# Mutations in a minibinder against a Eubacteriales SprT-like protein

The binder covered an extended surface of its target, a SprT-like domain-containing protein from Eubacteriales. This surface ran from an exposed strand edge, across a histidine-rich region, to a C-terminal segment bearing tyrosines and arginines. All structures and effects on binding described here were calculated, not measured.

Target sequence (possibly a single domain of the protein): MKGSHIQKTLEDKVKRLAKEMFDWEMNKPVLISNRMKRTLGQYVWIINQDTKRPELVRFQFAAKLFRDGYSEEDIELVIKHELIHWYTDTIEGRPCHHNEIWKANCRRFGILDSRLVDLENNKNRQDYKWRYQCTNPKCGVIYNRYRRIPKNYVCGKCRGVLREHPLSSVVRPI

Starting binder, 82 residues: GLEEYFEIVLYDEDGNELYRVGLDMDNDFFDDDDDDDDFDDIDDYVDDIANEILEEFGADDATAIFKGLDYGVEVPFLRKIN

Folding the sequences together gives this model.
């Protein structure tokens, strides 16, 4: 299957790069997600409750990397950024995210890419199209969204039923 | 921005922290040629992340926290019930 070939190829790339860059025998899952639209790669970690140190859960990559004409070089760049998260956190013994230590490690490996650095996505905000309000009077949490929410979603705080309000529709309110 | 990340904190029935799971996200600044009529932001994105982590680890309750270098803000997420 094309999907199983892509999965195998990705796993092999991640393991090869982990070995090449860090002498690391990486053996955690590598996932491909269709739900990742703006994010190309994710480093997923969990705090070990005994040591208080981060430990790798998995790496995740957007399925669009493999369907939208990204070059092999770009795909490997994304993988390397995620591996450097693991390396940085392991050496520092704490989550470093995108701080100056992580950035310095990216520069050390010659892979800092301005496509991943310069812009905050918050600058591209559009007006929300939908507002959902929890109808539980003890809760009342408001959720603003660009997309209309399916009916199988409830308030994440209290599981209360949501009331839907269109915000920018040319259609009259209900 | 680039120094921002999510943490999903999972709780037991007594409100004790069971797991703290973090996601360092590396965004595509050239994502203009996808489904780009929708502007994905942290609010839409948090729903997917939080529900995925809840399902994976099996906790009943969670808090999604959007963090930066010197701040953290609880981000309400919508709970999927199927």
């Amino acid at each position: 299957m094309k999907g199983s070939h892509i999965q195998k190829t990705l796993e092999d790339k991640v393991k090869r790069l982990a070995k090449e860059m860090f002498d690391w025998e990486m053996n955690k899952p590598v996932l491909i997600s269709n739900r990742m639209k703006r994010t190309l790669g994710q480093y997923v970690w969990i705090i070990n409750q005994d040591t208080k140190r981060p430990e790798l859960v998995r790496f995740q990559f957007a399925a669009k990397l493999f369907r939208d004409g990204y070059s092999e070089e770009d795909i490997e760049l994304v993988i390397k950024h995620e591996l450097i998260h693991w390396y940085t956190d392991t050496i520092e013994g704490r989550p470093c995210h995108h701080n100056e230590i992580w950035k310095a490690n990216c520069r050390r490996f010659g892979i800092l890419d301005s496509r991943l650095v310069d812009l905050e996505n918050n600058k591209n905000r559009q007006d929300y199209k939908w507002r959902y309000q929890c109808t539980n009077p003890k809760c009342g949490v408001i959720y603003n969204r660009y997309r209309r929410i399916p009916k199988n979603y409830v308030c994440g705080k209290c599981r209360g039923v949501l009331r839907e309000h269109p915000l920018s529709s040319v259609v009259r309110p209900i | 921005g680039l120094e921002e990340y999510f943490e999903i904190v999972l709780y037991d029935e007594d409100g004790n922290e069971l797991y703290r799971v973090g996601l360092d996200m590396d965004n595509d600044f050239f994502d203009d040629d996808d489904d780009d009529d929708d502007f994905d932001d942290i609010d839409d994105y948090v729903d997917d992340i939080a529900n995925e982590i809840l399902e994976e680890f099996g906790a009943d309750d969670a808090t999604a926290i959007f963090k930066g270098l010197d701040y953290g803000v609880e981000v309400p997420f919508l709970r999927k019930i199927n």

A script chose the mutations, all in the binder. Each variant was built on and compared with the parent, the best design up to that point.

## 1. Phe77Met

Phe77Met was predicted to weaken binding. This loop residue kept its main-chain hydrogen bond with target Gly156 and added one to Tyr143, but the neighbouring binder Leu78 lost contact with target Leu162. The rigid ring may have supported the loop better than flexible methionine did. The parent was retained.

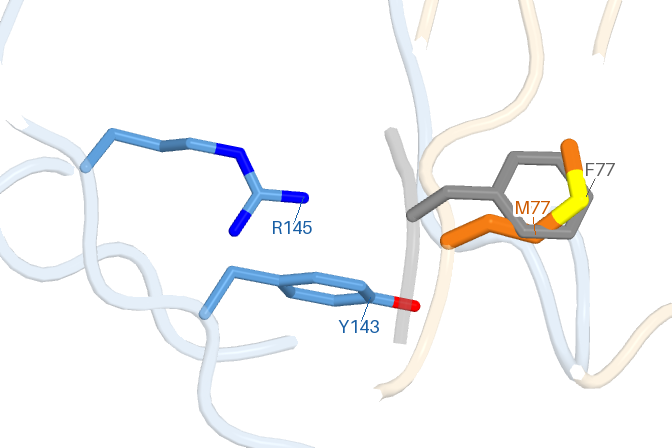
Phe77Met near target Tyr143 and Arg145, with the old side chain in gray, the new one in orange and target residues in blue. Each close-up shows one of several predicted models, with close polar atoms joined by dashes; a bond that most other predictions lack is treated as absent in the text.

## 2. Met25Val and Ile81Met

Predicted affinity decreased with Met25Val and Ile81Met, and neither was kept. In the central loop, the shorter valine still touched target Thr39 but no longer reached Gln42. Near the C-terminus, methionine preserved the main-chain bond with target Asn152 and contact with Val154, but stopped packing against Asn152. Either loss could have contributed.

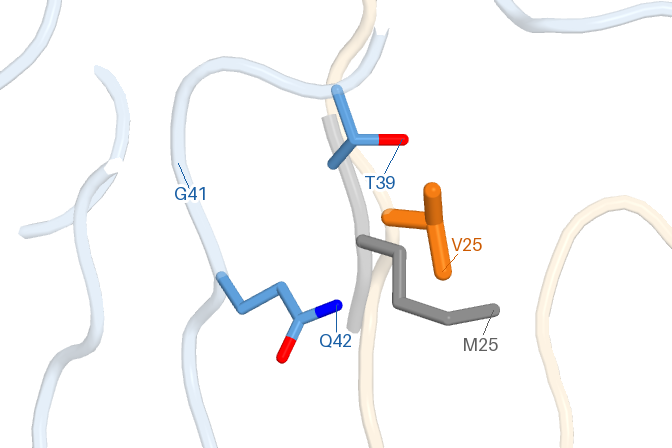
Met25Val with target Thr39, Gly41 and Gln42.

## 3. Asp34Asn

Asp34Asn left predicted affinity essentially unchanged, and the parent stayed. Neither side chain made a persistent target contact from this position in the binder's acidic loop, which probably explains why removing the charge mattered little.

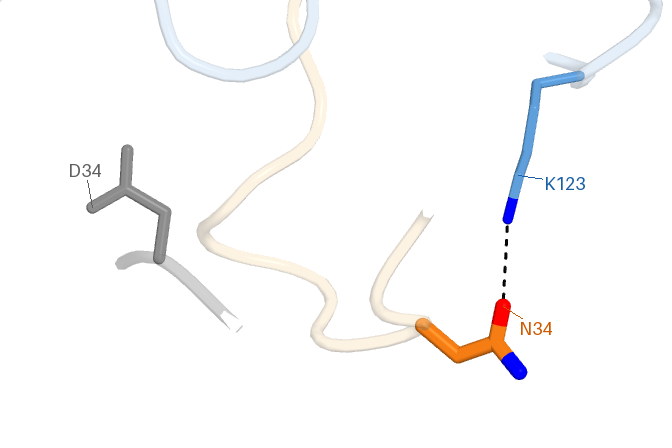
Asp34Asn and target Lys123, with the old binder superposed on the new pose.

## 4. Leu2Tyr

Leu2Tyr had no appreciable effect on predicted binding and was not adopted. In the N-terminal loop, leucine had lain against target Leu116 and Val117, with its backbone bonded to His98. Tyrosine rested against target Glu120 instead, suggesting that this end of the binder could find alternative contacts.

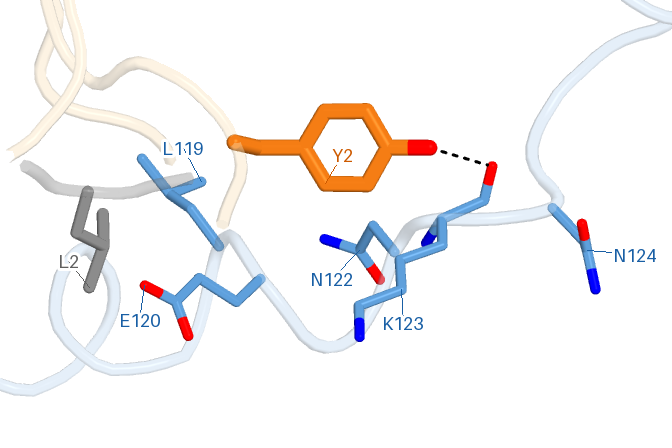
Leu2Tyr near target Leu119, Glu120 and Asn122, with the old binder overlaid on the new pose.

## 5. Phe30Tyr, Asp43Ser and Leu78Ala

Together, Phe30Tyr, Asp43Ser and Leu78Ala were predicted to weaken binding, so they were discarded. Position 30, in the third strand, lost a marginal contact with target Arg115, and serine in the helix gave up the hydrogen bond to target Tyr128. Leucine had nestled among target Tyr143, Ile149, Tyr153 and Leu162, whereas alanine reached only Ile149 and Tyr153. Underfilling this hydrophobic patch was a plausible cost, though it was not tested alone.

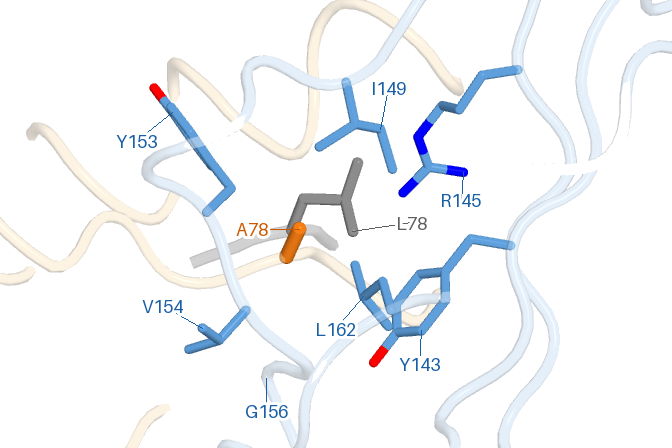
Leu78Ala among target Tyr143, Ile149, Tyr153 and Leu162.

## 6. Asp24Arg

Asp24Arg caused a large decrease in predicted affinity and was rejected. Just beyond the second strand, aspartate had paired its backbone with target Tyr43 and hydrogen-bonded to Trp45 and His97, despite lying near the like-charged Asp89. Arginine kept the His97 bond and gained a backbone bond to Gln42, but formed no salt bridge with Asp89 and lost Tyr43 and Trp45. Binder Asp26 also lost its main-chain bonds with target Leu40 and Gly41. The long cation apparently fitted this aromatic site poorly.

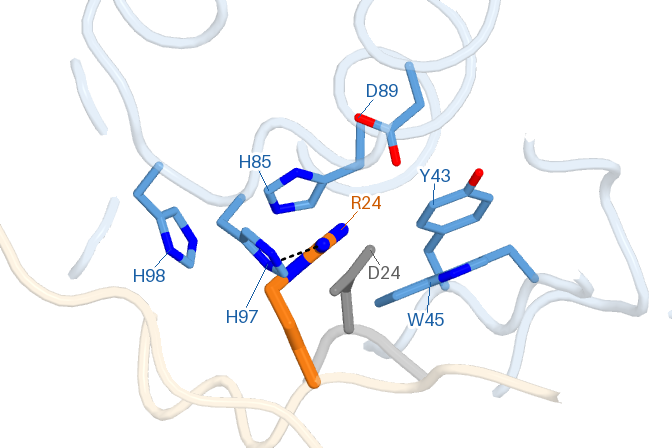
Asp24Arg with target Tyr43, Trp45, His85, Asp89 and His97.

## 7. Phe29Lys and Asp44Glu

Phe29Lys with Asp44Glu was predicted to strengthen binding, and this variant became the parent. In the third strand, lysine retained contact with target Arg115 but gave up the phenylalanine's contacts with Leu116, Val117 and Leu119. In the helix, glutamate exchanged packing against target Tyr146 for a salt bridge with Arg147. A longer acidic side chain may have suited this basic patch, but the two contributions could not be separated.

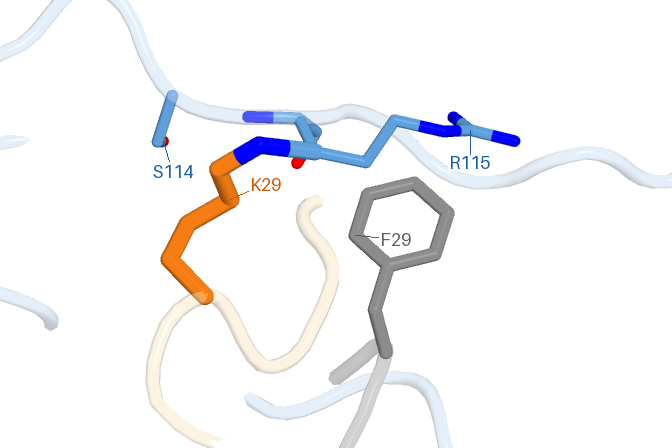
Phe29Lys beside target Ser114 and Arg115, with the old binder superposed on the new pose.

## 8. Met25Leu, Lys29Tyr and Phe39Glu

Predicted affinity fell sharply with Met25Leu, Lys29Tyr and Phe39Glu, and the parent was kept. Leucine lost the methionine's contacts with target Thr39, Gln42 and Leu119 and only grazed His98. Tyrosine lay against target Val78 rather than Arg115. Glutamate replaced the loop phenylalanine's packing against target Gln126 and Tyr146 with a backbone bond to Arg147. Binder Asp24 also lost its hold on target Tyr43 and Trp45, suggesting a disturbed central loop.

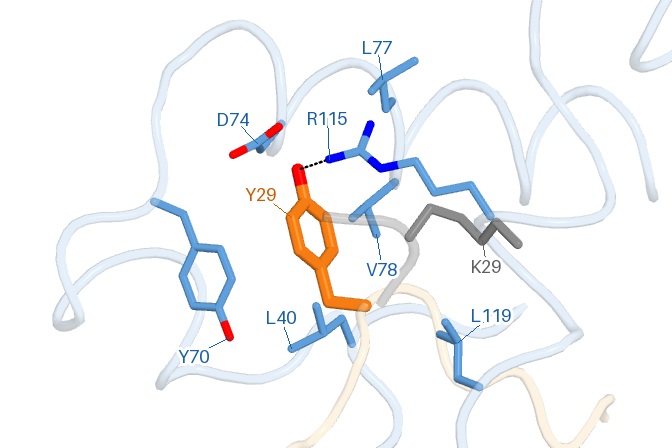
Lys29Tyr with target Leu40, Tyr70, Val78 and Arg115.

## 9. Asp24Tyr

Asp24Tyr increased predicted affinity and was carried forward. The ring lay among target Tyr43, Trp45, His85, Pro95 and His97. Tyrosine hydrogen-bonded to Asp89, where aspartate had faced a like charge, and to the target backbone at Cys96 and His97. The main-chain pairing with Tyr43 was lost, while binder Leu2 gained backbone bonds to target His97, His98 and Asn99. A neutral ring with a hydroxyl seemed to satisfy both the aromatic lining and the polar groups of this site, which neither aspartate nor arginine had done as well.

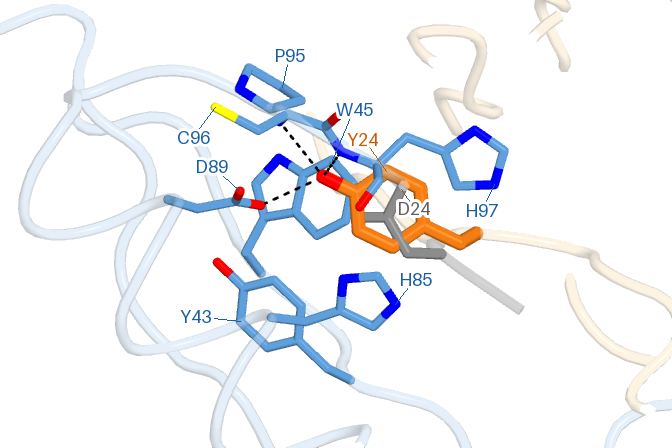
Asp24Tyr among target Tyr43, Trp45, His85, Asp89, Pro95 and His97.

## 10. Asp26Tyr

Asp26Tyr was predicted to weaken binding and was dropped. The central-loop aspartate had hydrogen-bonded to target His97 and His98. Tyrosine instead lay against target Val78 and His81, with backbone bonds to Leu40, Gly41 and Glu82. The binder shifted, and its Leu2 lost the backbone bonds to target His97, His98 and Asn99. A small hydrogen-bond acceptor probably suited the histidines better than a bulky ring.

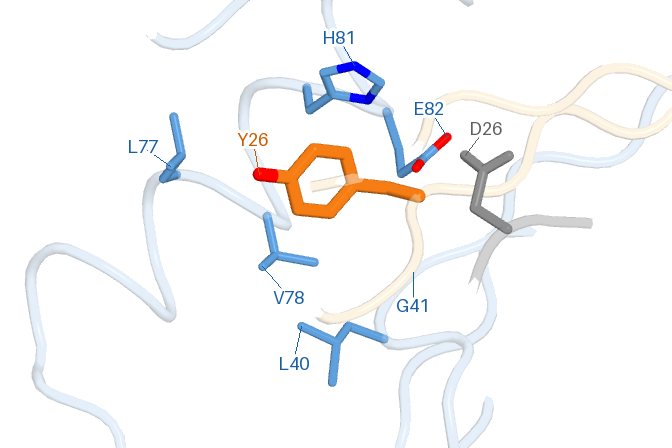
Asp26Tyr near target Leu40, Val78, His81 and Glu82, with the old binder overlaid on the new pose.

## 11. Glu3Ala, Asp37Ile and Asp43Glu

The combination of Glu3Ala, Asp37Ile and Asp43Glu greatly reduced predicted affinity, leaving the parent in place. Alanine removed a salt bridge with target Arg94 and a hydrogen bond to Asn99, and the adjacent binder Leu2 lost main-chain bonds with target His98 and Asn99. Loop position 37 lost only a faint contact with target Arg147, while glutamate at 43 preserved the contacts with target Tyr128 and Arg145. Loosening of the N-terminus was the likeliest explanation, although Glu3Ala was not isolated.

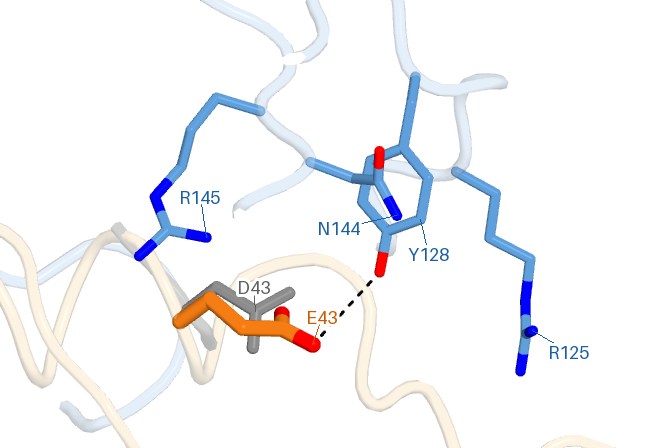
Asp43Glu with target Arg125, Tyr128, Asn144 and Arg145.

## 12. Glu4Asp, Leu23Thr and Ile49Phe

Glu4Asp, Leu23Thr and Ile49Phe were together predicted to strengthen binding, and all three entered the parent. Position 4 kept its backbone bond to target His97. In the second strand, threonine maintained the leucine's contact with target Gln42 and added hydrogen bonds to that residue and the Tyr43 backbone. In the helix, isoleucine had only brushed target Gln42 and Gln60, whereas phenylalanine reached Val44. Both a hydroxyl at the strand edge and extra hydrophobic bulk could have helped.

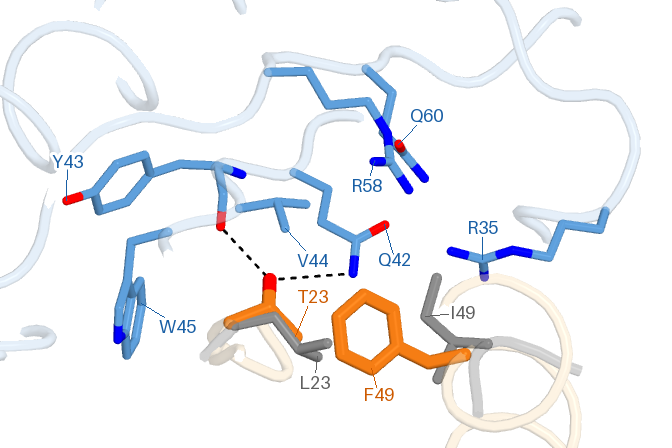
Leu23Thr and Ile49Phe with target Gln42, Tyr43, Val44 and Gln60.

## 13. Asp43Ala and Ile81Val

Predicted affinity held about level with Asp43Ala and Ile81Val, which were not taken up. Alanine still touched target Arg145 but could not hydrogen-bond to Tyr128, suggesting that this bond was dispensable. Valine, β-branched like isoleucine, reproduced the contacts with target Asn152 and Val154.

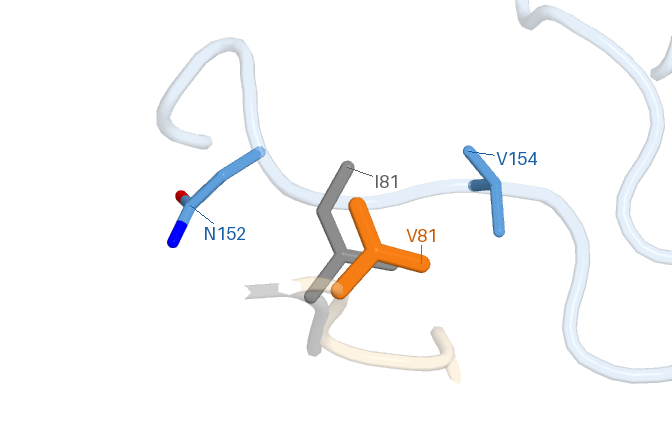
Ile81Val beside target Asn152 and Val154.

## 14. Tyr5Met and Glu52Gln

Tyr5Met with Glu52Gln lowered predicted affinity, and both were set aside. In the first strand, methionine kept the contacts with target Trp45 and Pro95 and added His97, although binder Leu2 lost its bonds to target His97 and His98. In the helix, glutamine left only a hydrogen bond to target Arg58, where glutamate had formed salt bridges with Arg35 and Arg58 and a hydrogen bond to Gln60. Losing the charge opposite these arginines may have contributed.

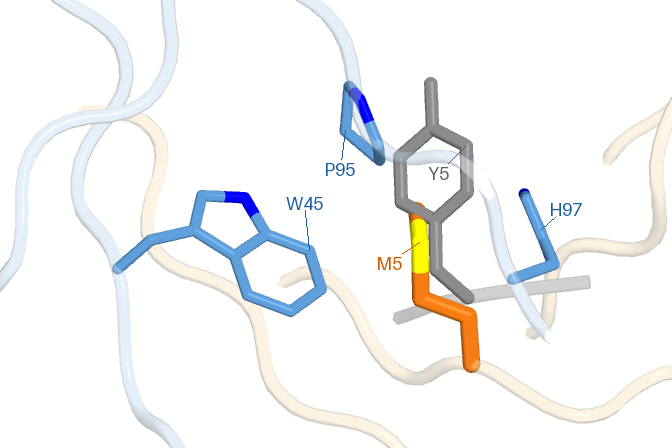
Tyr5Met with target Trp45, Pro95 and His97.

## 15. Leu2Val, Tyr5Glu and Asn27Val

Weaker binding was predicted for Leu2Val, Tyr5Glu and Asn27Val, so the parent stood. Valine at position 2 lost the backbone bonds to target His97, His98 and Asn99 and only skimmed Glu120. Glutamate still touched target Trp45 and Pro95 and gained a hydrogen bond to His97. Loop position 27 switched its main-chain partner from target Leu119 to Val117 and met Arg38. Binder Glu3 and Asp4 also lost hydrogen bonds, again consistent with a loosened N-terminus.

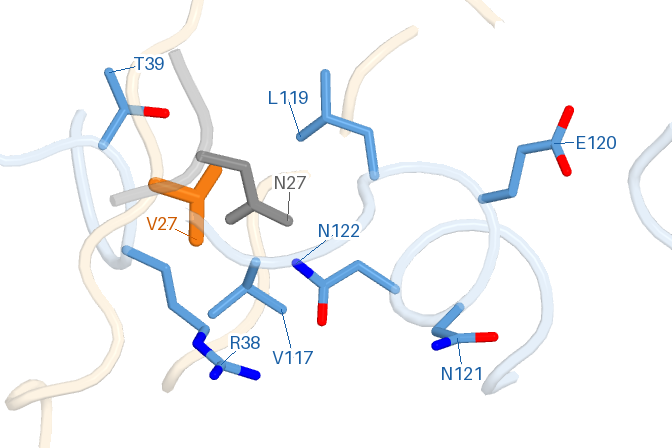
Asn27Val near target Arg38, Val117 and Leu119.

## 16. Val21Ile, Thr23Val and Phe39Tyr

Val21Ile, Thr23Val and Phe39Tyr were predicted to weaken binding substantially and were not retained. In the second strand, position 21 still touched target Ile46. Valine at 23, similar to threonine in shape but lacking its hydroxyl, lay against target Gln42 and Val44 without the hydrogen bonds to Gln42 and Tyr43. Tyrosine kept contact with target Tyr146 but not Arg147, and binder Leu2 lost its hold on target His97 and His98. The result fitted a role for the threonine hydroxyl without establishing it.

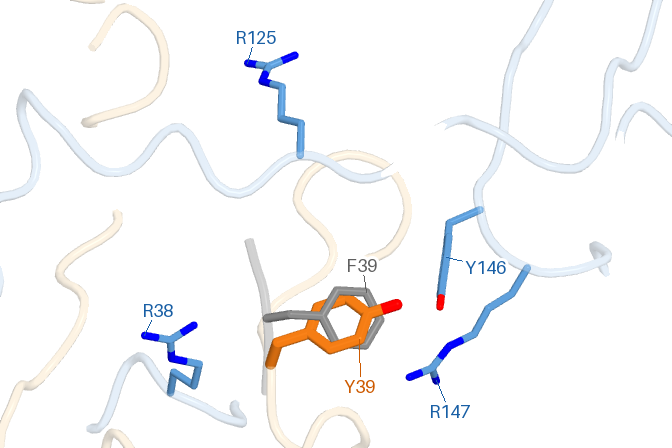
Phe39Tyr with target Arg38, Arg125, Tyr146 and Arg147.

## 17. Tyr24Arg, Asp28Glu and Phe77Tyr

Predicted affinity dropped steeply with Tyr24Arg, Asp28Glu and Phe77Tyr, and the parent remained. Arginine still met target Trp45 and His97 but lost Tyr43, His85, Pro95 and the bonds to Asp89 and Cys96. In the third strand, glutamate kept the hydrogen bond to target His81 while trading Leu116 for Leu40 and Val78. Position 77 retained its backbone bond with target Gly156. Because arginine at 24 had been strongly unfavorable alone, it was the most probable cause.

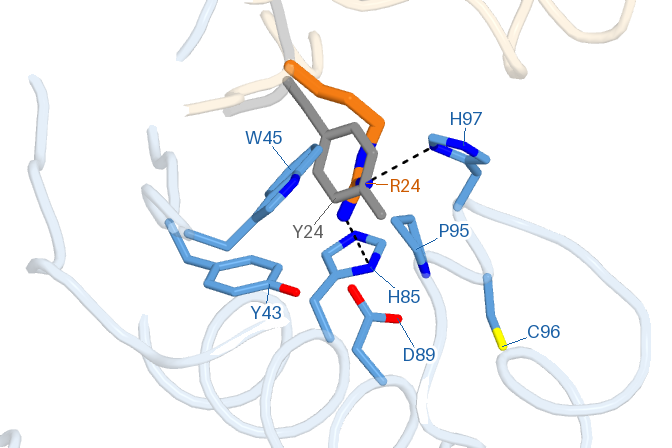
Tyr24Arg among target Tyr43, Trp45, His85, Asp89, Pro95 and His97.

## 18. Asp28Pro and Ile81Val

Asp28Pro and Ile81Val made little difference to predicted binding, and the parent was unchanged. Proline rested against target His81 instead of hydrogen-bonding to it and lost contact with Leu116, but it also removed a negative charge near Asp118. These effects may have offset each other. Valine again preserved the contacts with target Asn152 and Val154.

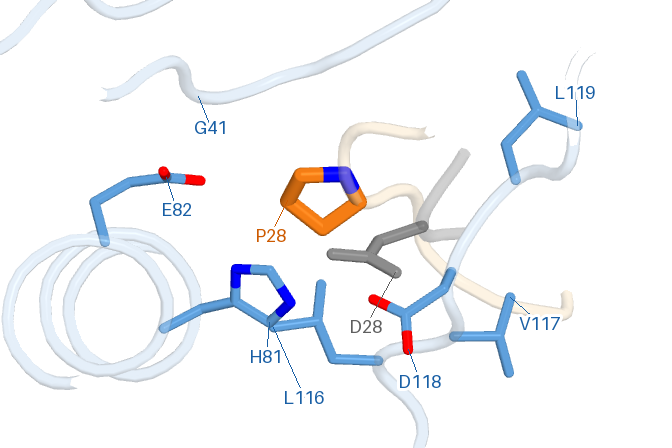
Asp28Pro near target His81, Leu116 and Asp118.

## The resulting design

The best design was variant 12, carrying Glu4Asp, Leu23Thr, Asp24Tyr, Phe29Lys, Asp44Glu and Ile49Phe. It was predicted to bind far more strongly than the starting design, and its interface was modelled with confidence.

Final sequence: GLEDYFEIVLYDEDGNELYRVGTYMDNDKFDDDDDDDDFDDIDEYVDDFANEILEEFGADDATAIFKGLDYGVEVPFLRKIN

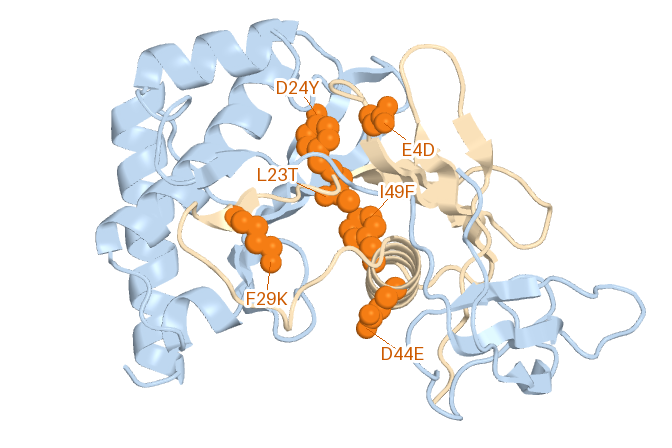
The final complex, with the target in pale blue, the binder in pale orange and side chains that differ from the start as orange spheres.

## What the predictions favored at this surface

Single mutations gave the clearest guidance. The predictions favored tyrosine at binder position 24, lying among target Tyr43, Trp45, His85, Pro95 and His97 and bonding to Asp89. They also favored aspartate over tyrosine at 26, facing the target histidines, and phenylalanine over methionine at 77.

Main-chain bonds secured binder Arg20 and Gly22 to the target strand at Ile47 and Trp45, the binder's N-terminus to target residues 97–99, and its C-terminal loop to target Asn152, Val154 and Gly156. Combined mutations supported, less firmly, a small hydroxyl-bearing side chain at binder position 23, an aromatic at 49 against target Val44, and leucine at 78 in the hydrophobic patch around target Ile149. They likewise pointed to acidic residues at 3, 44 and 52, opposite target Arg94, Arg147 and the Arg35–Arg58 pair, respectively.

Binder positions 28, 34 and 43 tolerated the loss of charge, and 81 accepted valine. The predictions argued against shrinking binder Leu78 or loosening the N-terminal backbone bonds, and more directly against a bulky ring at 26 and, above all, arginine at 24.